Biochemist: The target is the FimD/PapC C-terminal domain-containing protein from Pseudomonas.

Target sequence: MVIIRLANRDAPPFAATVQNSRGQETGIVGEEGQVYLSGMQSGERMSLHWDGKARCDFTVPDPISTDGQQLELLCQPLATDSDAA

Starting binder: SRIRKARRILKKLKKKVEKKLKKIVSKKEVRKIMRKEVDKLIDKLIKFVENNPDAFKDAKEMEEFLIDFWEKFEKRLLKKAKN

A model of the two together, with the target as the first chain:
Amino acid sequence: MVIIRLANRDAPPFAATVQNSRGQETGIVGEEGQVYLSGMQSGERMSLHWDGKARCDFTVPDPISTDGQQLELLCQPLATDSDAA
Amino acid sequence: SRIRKARRILKKLKKKVEKKLKKIVSKKEVRKIMRKEVDKLIDKLIKFVENNPDAFKDAKEMEEFLIDFWEKFEKRLLKKAKN
């Protein structure tokens, strides 16, 4: 299970979407920052979107932790969109 | 197809939540705004299913995911509607 937190440690909005580095929407945020993701690749940069804009990004760890552990990732604000809050 | 099944499931869930909204929200314009949020979620879920063909082993797993996610959304939507 993957948990995403924003830079201020808040959970992202429910139903925010995750895009991979190719712009494909491969994830969706549930409750408490829990993210439904498929196809994560080690070291891949992914972005979190809500209100029609990319808001922050995170990098998939290399290697990816497995086996029932909660993977918690910090989503860093994008410089070009940091004022969109 | 799996996408068509997902759309059918979400259409049924949409009808149920709209019935609940009609009982709670008397103002038609407010109901329209909330229906748009419902439609936005449906689009996001369909895109997720489209873009993650290997996320679910079968259509039953997909249905369980959609219902579970929808229940969480519905709870939030109805709480907003009561305020």
């Amino acid at each position: 299970m993957v948990i995403i937190r924003l830079a201020n440690r808040d959970a992202p909005p429910f139903a925010a979407t995750v895009q991979n580095s190719r712009g494909q929407e491969t994830g969706i945020v549930g409750e408490e920052g829990q993210v439904y993701l498929s196809g994560m690749q080690s070291g891949e940069r992914m972005s979190l979107h809500w209100d029609g804009k990319a808001r922050c990004d995170f990098t998939v760890p290399d290697p990816i932790s497995t086996d029932g552990q909660q993977l918690e990732l910090l989503c860093q604000p994008l410089a070009t969109d940091s004022d969109a809050a | 197809s799996r996408i068509r099944k997902a759309r059918r499931i979400l259409k049924k869930l949409k009808k149920k939540v709209e019935k609940k909204l009609k009982k709670i929200v008397s103002k038609k314009e407010v109901r329209k705004i909330m229906r748009k949020e419902v439609d936005k979620l449906i689009d996001k879920l369909i895109k997720f299913v489209e873009n993650n063909p290997d996320a679910f082993k079968d259509a039953k797993e997909m249905e369980e995911f959609l219902i579970d996610f929808w229940e969480k959304f519905e709870k939030r939507l109805l709480k907003k509607a009561k305020n």

Structural biologist: All the structures and binding outcomes here come from computer prediction, not measurement.

Biochemist: What's the likely effect of N51H with F69W in the binder?

Structural biologist: Likely a large loss in binding. The binder's Asn51, in helix 2, hydrogen-bonds to the backbone of target Glu25, while Phe69, in helix 3, covers target Phe14, Ile28, Val29, Gly30 and Tyr36. Tryptophan may be too bulky there, but the candidate has no reliable placement on the target to check.

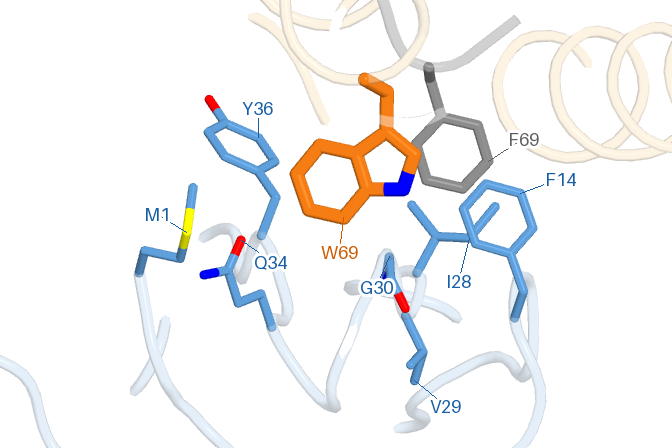
F69W near target Phe14, Ile28 and Tyr36, with the old side chain gray, the new one orange and target residues blue. In every panel, a dashed line is a polar contact in that particular model; a bond that most other predictions lack is treated as absent in the text.

Biochemist: In short, what is the expected effect of F48Y with F65E?

Structural biologist: They are expected to diminish binding greatly. The binder's Phe48, in helix 2, lies across target Thr26, Gly27, Ile28 and Tyr36, and Phe65, in helix 3, also meets Tyr36. No dependable complex emerges. Burying a hydroxyl or a charge where plain rings sit could be costly.

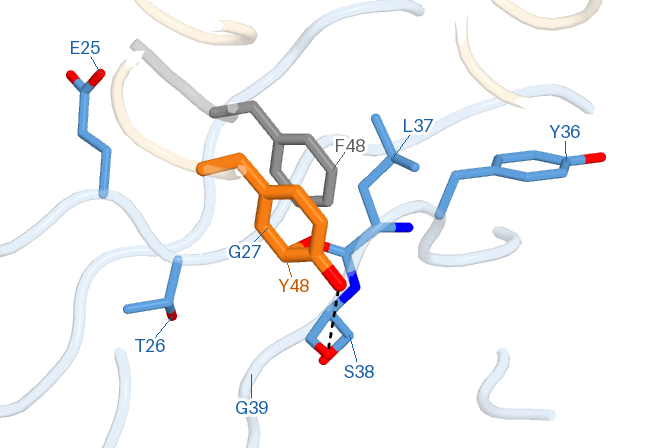
F48Y beside target Thr26, Gly27 and Tyr36.

Biochemist: Would switching to F65W with F69M improve our binder?

Structural biologist: No, that is a predicted setback. Trp65 keeps target Tyr36 and adds Ile28, but Met69 gives up Val29 and Tyr36. The binder's Asn51 and Asn52 also lose their backbone hydrogen bonds to the target, though Asn52 gains one to target Ser38. Methionine may cover this patch less well than a flat ring.

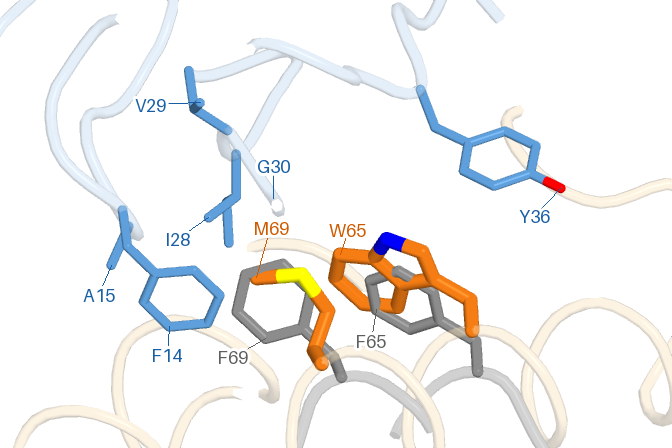
F65W and F69M among target Phe14, Ile28 and Tyr36.

Biochemist: Rate K44Q with F73I: helps, hurts, or neutral?

Structural biologist: Hurts badly, by prediction. The binder's Lys44, in helix 2, hydrogen-bonds to the backbone of target Ala15 and leans on Thr17. Phe73, in helix 3, rests against target Phe14. Losing either lysine's reach or the ring pairing might matter, but the new arrangement is too uncertain to say.

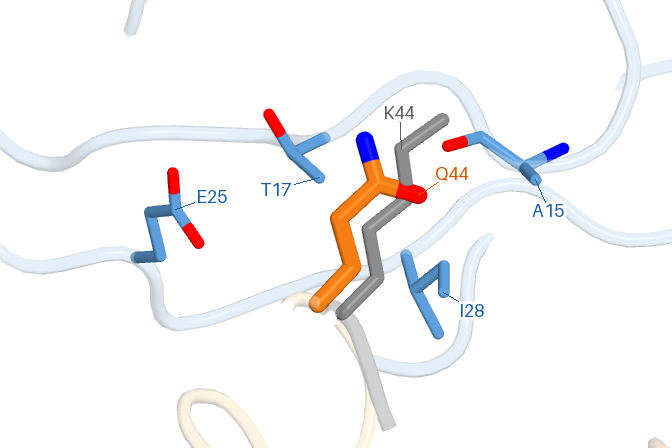
K44Q near target Ala15 and Thr17.

Biochemist: Do N51D and A55F together damage binding?

Structural biologist: They don't; predicted binding improves. The binder's Ala55, in a loop, only grazes target Ser38, whereas Phe55 spreads over Tyr36, Leu37 and Ser38. That coverage plausibly outweighs Asp51 losing the backbone bond and sitting near the like charge of target Glu25. The binder's Asn52 trades target Thr26 for hydrogen bonds to Ser38 and the Glu25 backbone, its Lys47 reaches Glu25, and its Phe48 leaves Tyr36. Both changes carry forward into the best design so far.

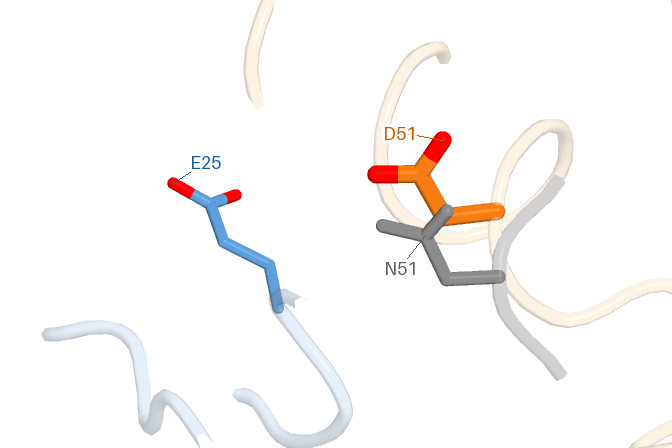
N51D next to target Glu25.

Biochemist: Does adding N52Y and D68Y make it hold the target more tightly?

Structural biologist: Seemingly not; its modelled grip loosens sharply. The binder's loop residue Asn52 makes those bonds to target Glu25 and Ser38, and Asp68, in helix 3, hydrogen-bonds to target Tyr36. Tyrosines may be too large to replace these short polar links, though there is no trustworthy complex to inspect.

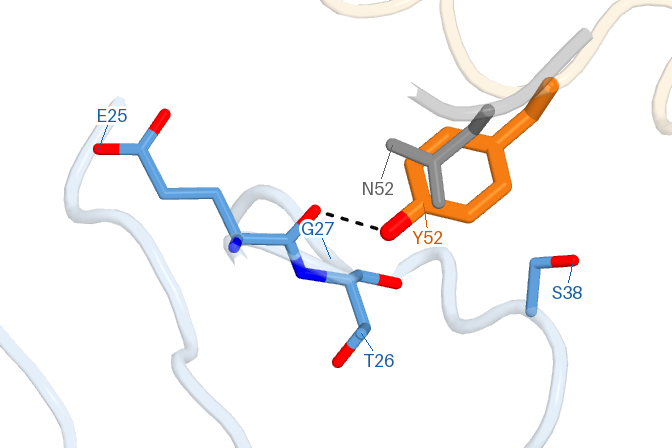
N52Y near target Glu25 and Ser38.

Biochemist: What are L41M and K75R likely to do?

Structural biologist: They likely bring a gain in binding. In helix 2, Leu41 hardly reaches target Ala15, while the longer, flexible Met41 settles against it. In helix 3, Lys75 has no lasting partner, but Arg75 forms a salt bridge with target Glu31. The binder's Lys44 also picks up target Ile28. Either change could be responsible, and both join N51D and A55F in the best design so far.

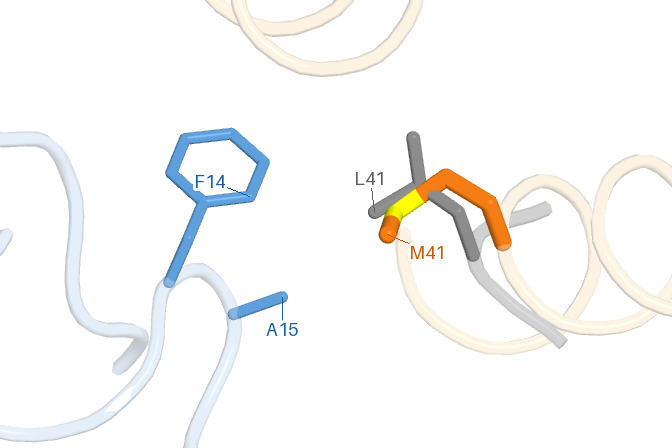
L41M beside target Phe14 and Ala15.

Biochemist: What should we expect from D51N with R76Y?

Structural biologist: Expect much weaker binding. Asn51 removes the like charge but scarcely meets target Glu25. In helix 3, Arg76 lies against target Phe14 and forms a salt bridge with Glu31; Tyr76 keeps only Phe14. The lost bridge is a plausible cause, despite new contacts elsewhere, including a salt bridge from binder Lys47 to Glu25.

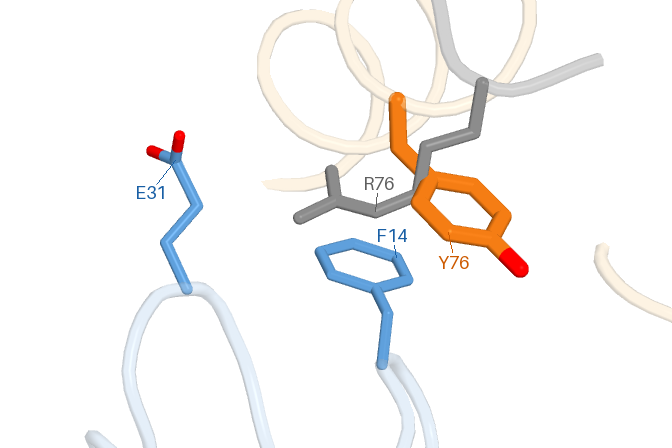
R76Y beside target Phe14 and Glu31.

Biochemist: Would F55A with I67V improve on the best design so far?

Structural biologist: No, the prediction is a step back. Ala55 keeps target Ser38 but loses the ring's contacts with Tyr36 and Leu37. Position 67, in helix 3, has no consistent target contact with either side chain. That points to Phe55 being useful, though I67V could affect the binder's own fold.

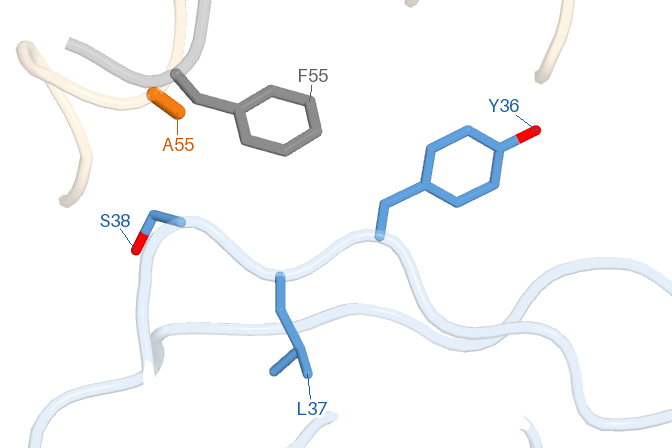
F55A facing target Tyr36, Leu37 and Ser38.

Biochemist: Does F48L with R76Y help, hurt, or do neither?

Structural biologist: It is predicted to hurt a great deal. Leu48 retains target Gly27 and Ile28 and adds Thr26, but Tyr76 loses hold of both Phe14 and Glu31. The binder's Asn52 also drops its hydrogen bond to target Ser38. The clearest loss is at 76, although leucine may contribute.

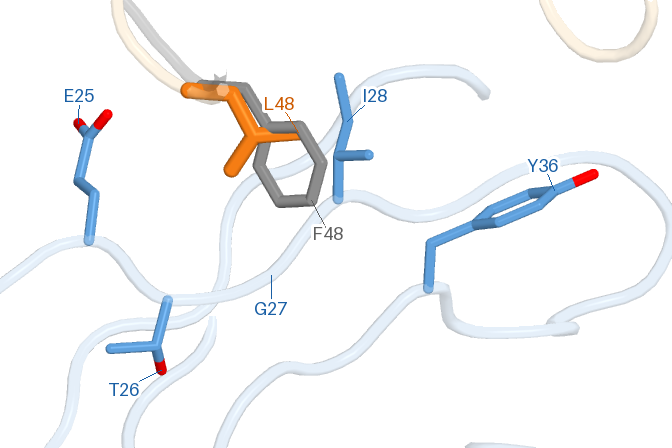
F48L over target Thr26, Gly27 and Ile28.

Biochemist: Does pairing F48L with D51N damage binding?

Structural biologist: It does; computed binding suffers heavily, even with Arg76 intact. Leu48 again meets target Thr26, Gly27 and Ile28, and Asn51 only brushes Glu25. These contacts don't explain so large a drop. Perhaps a flat ring fits better over glycine, which leaves its backbone exposed, but neither change appears alone.

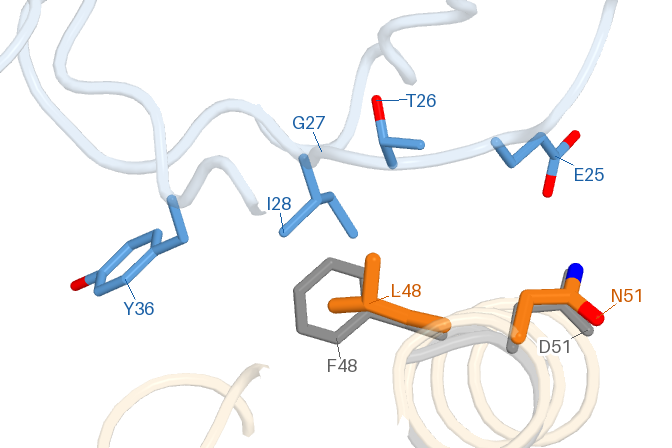
F48L and D51N near target Glu25, Gly27 and Ile28.

Biochemist: Does the candidate with K44R and F69M grip more tightly?

Structural biologist: Seemingly not; the predicted hold weakens. Arg44 preserves lysine's backbone bond to target Ala15 and its contacts with Thr17 and Ile28. Met69 keeps target Phe14, Ile28 and Tyr36 but loses Ala15 and Val29, which Phe69 reaches in the best design so far. As before, reduced coverage by methionine is a reasonable suspect.

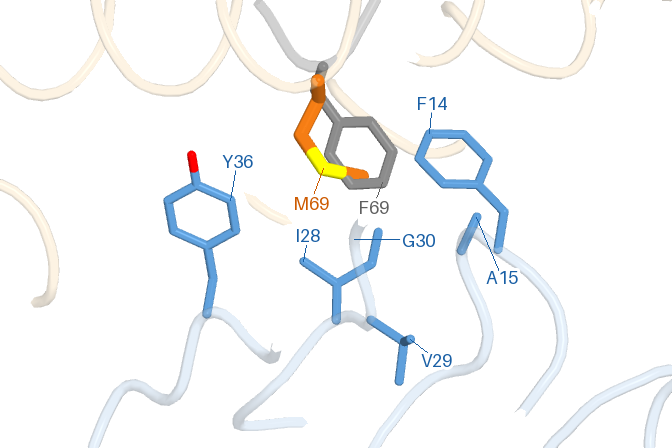
F69M among target Phe14, Ala15, Ile28, Val29 and Tyr36.

Biochemist: What's the likely result of K44L with R76K?

Structural biologist: Likely a steep loss in binding, and the binder shifts position. Leucine's side chain cannot hydrogen-bond, and Leu44 leaves target Ala15 and Thr17 for Glu25 and Thr26, keeping Ile28. Lys76 bonds to the backbone of target Phe14 instead of pairing with Glu31. The binder's Phe48 comes off target Gly27 and Ile28. I infer that the original polar links help set the binder's alignment.

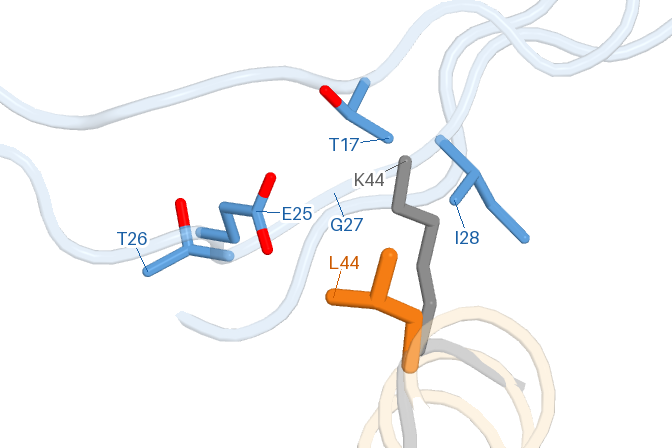
K44L near target Glu25, Thr26 and Ile28, with the old binder laid onto the new pose.

Biochemist: Briefly, how should K44Q with F73Y affect binding?

Structural biologist: They are expected to reduce it. Gln44 keeps the backbone bond to target Ala15 but no longer nestles against that residue. Tyr73 still meets target Phe14, while the binder's Phe69 loses target Val29. These modest differences suggest a looser fit without singling out either change.

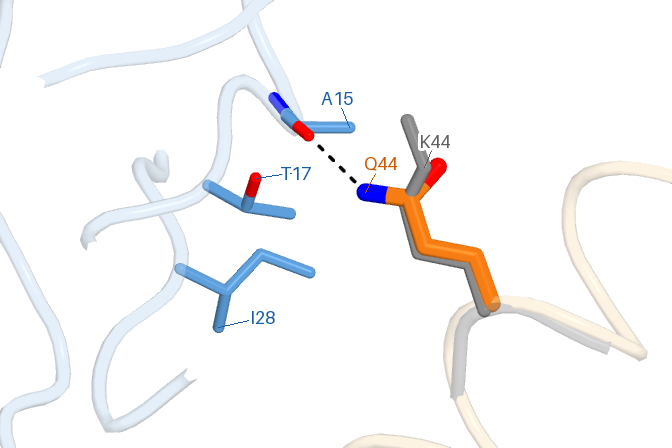
K44Q beside target Ala15, Thr17 and Ile28.

Biochemist: Would F48W with F73N be an upgrade?

Structural biologist: No, a major setback in the predictions. Trp48 adds target Tyr36 to Gly27 and Ile28, but the binder's Lys44 loses Ile28 and its Lys47 loses target Glu25. Asn73 still touches target Phe14, though with a small polar group. The larger ring may displace its neighbours, or asparagine may be a poor partner for Phe14.

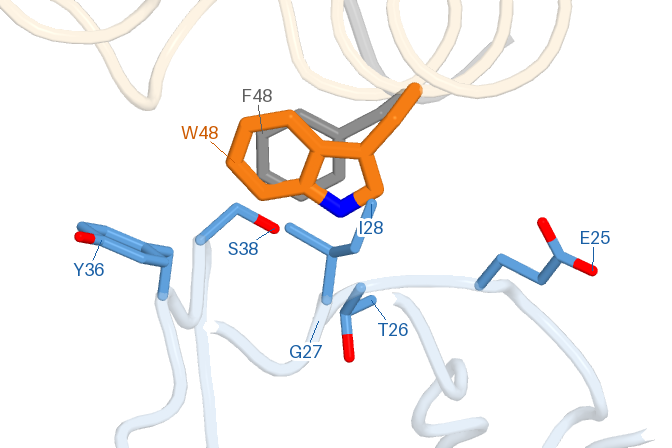
F48W against target Gly27, Ile28 and Tyr36.

Biochemist: How do you rate D51E with R76N?

Structural biologist: The pair hurts predicted binding severely. Glu51 makes little contact with target Glu25. Asn76, short and uncharged, loses the salt bridge to target Glu31 and only skims Phe14. That fits the other replacements of Arg76, all of which lose the bridge, though each comes with a second change.

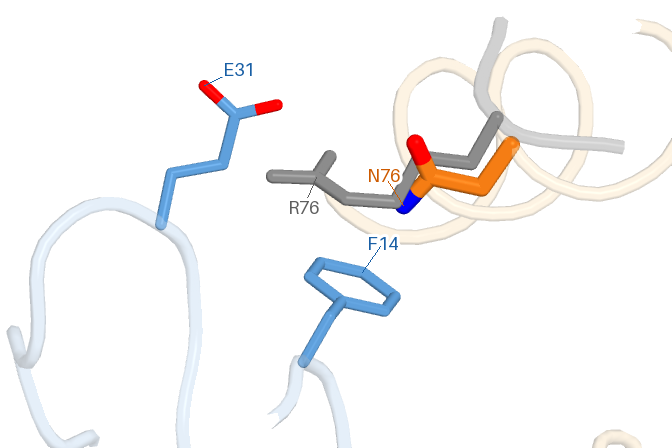
R76N near target Phe14 and Glu31.

Biochemist: Which design is best overall?

Structural biologist: The one carrying L41M, N51D, A55F and K75R. It is predicted to bind far better than the starting design, with a confidently modelled interface.

Final binder: SRIRKARRILKKLKKKVEKKLKKIVSKKEVRKIMRKEVDKMIDKLIKFVEDNPDFFKDAKEMEEFLIDFWEKFERRLLKKAKN

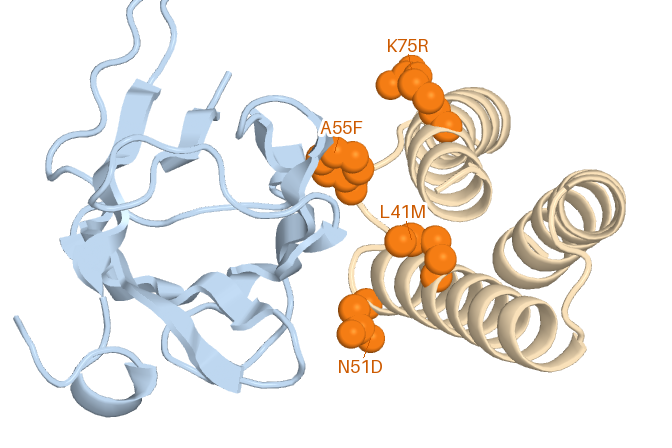
The final complex, with the target pale blue, the binder pale orange and the side chains that differ from the start as orange spheres.

Biochemist: What does this target want from a binder?

Structural biologist: Since the changes come in pairs, individual preferences are inferences. The predictions favor broad phenylalanine coverage: binder Phe48 over target Gly27 and Ile28, Phe55 over Tyr36 to Ser38, Phe65 against Ile28 and Tyr36, Phe69 across the patch formed by Phe14, Ile28, Val29 and Tyr36, and Phe73 against Phe14. Methionine at binder position 41 extends that coverage to target Ala15.

Around this, they favor arginines at binder positions 75 and 76 for target Glu31, a long hydrogen-bond donor such as Lys44 for the Ala15 backbone, and short polar side chains, Asn52 for target Glu25 and Ser38 and Asp68 for Tyr36. The binder's Asp51 stays despite its like-charged neighbour, for reasons the contacts don't reveal.

They argue against enlarging, shrinking or adding polarity to those phenylalanines, putting bulky rings in place of the short polar residues, and giving up the links made by binder Lys44 and Arg76.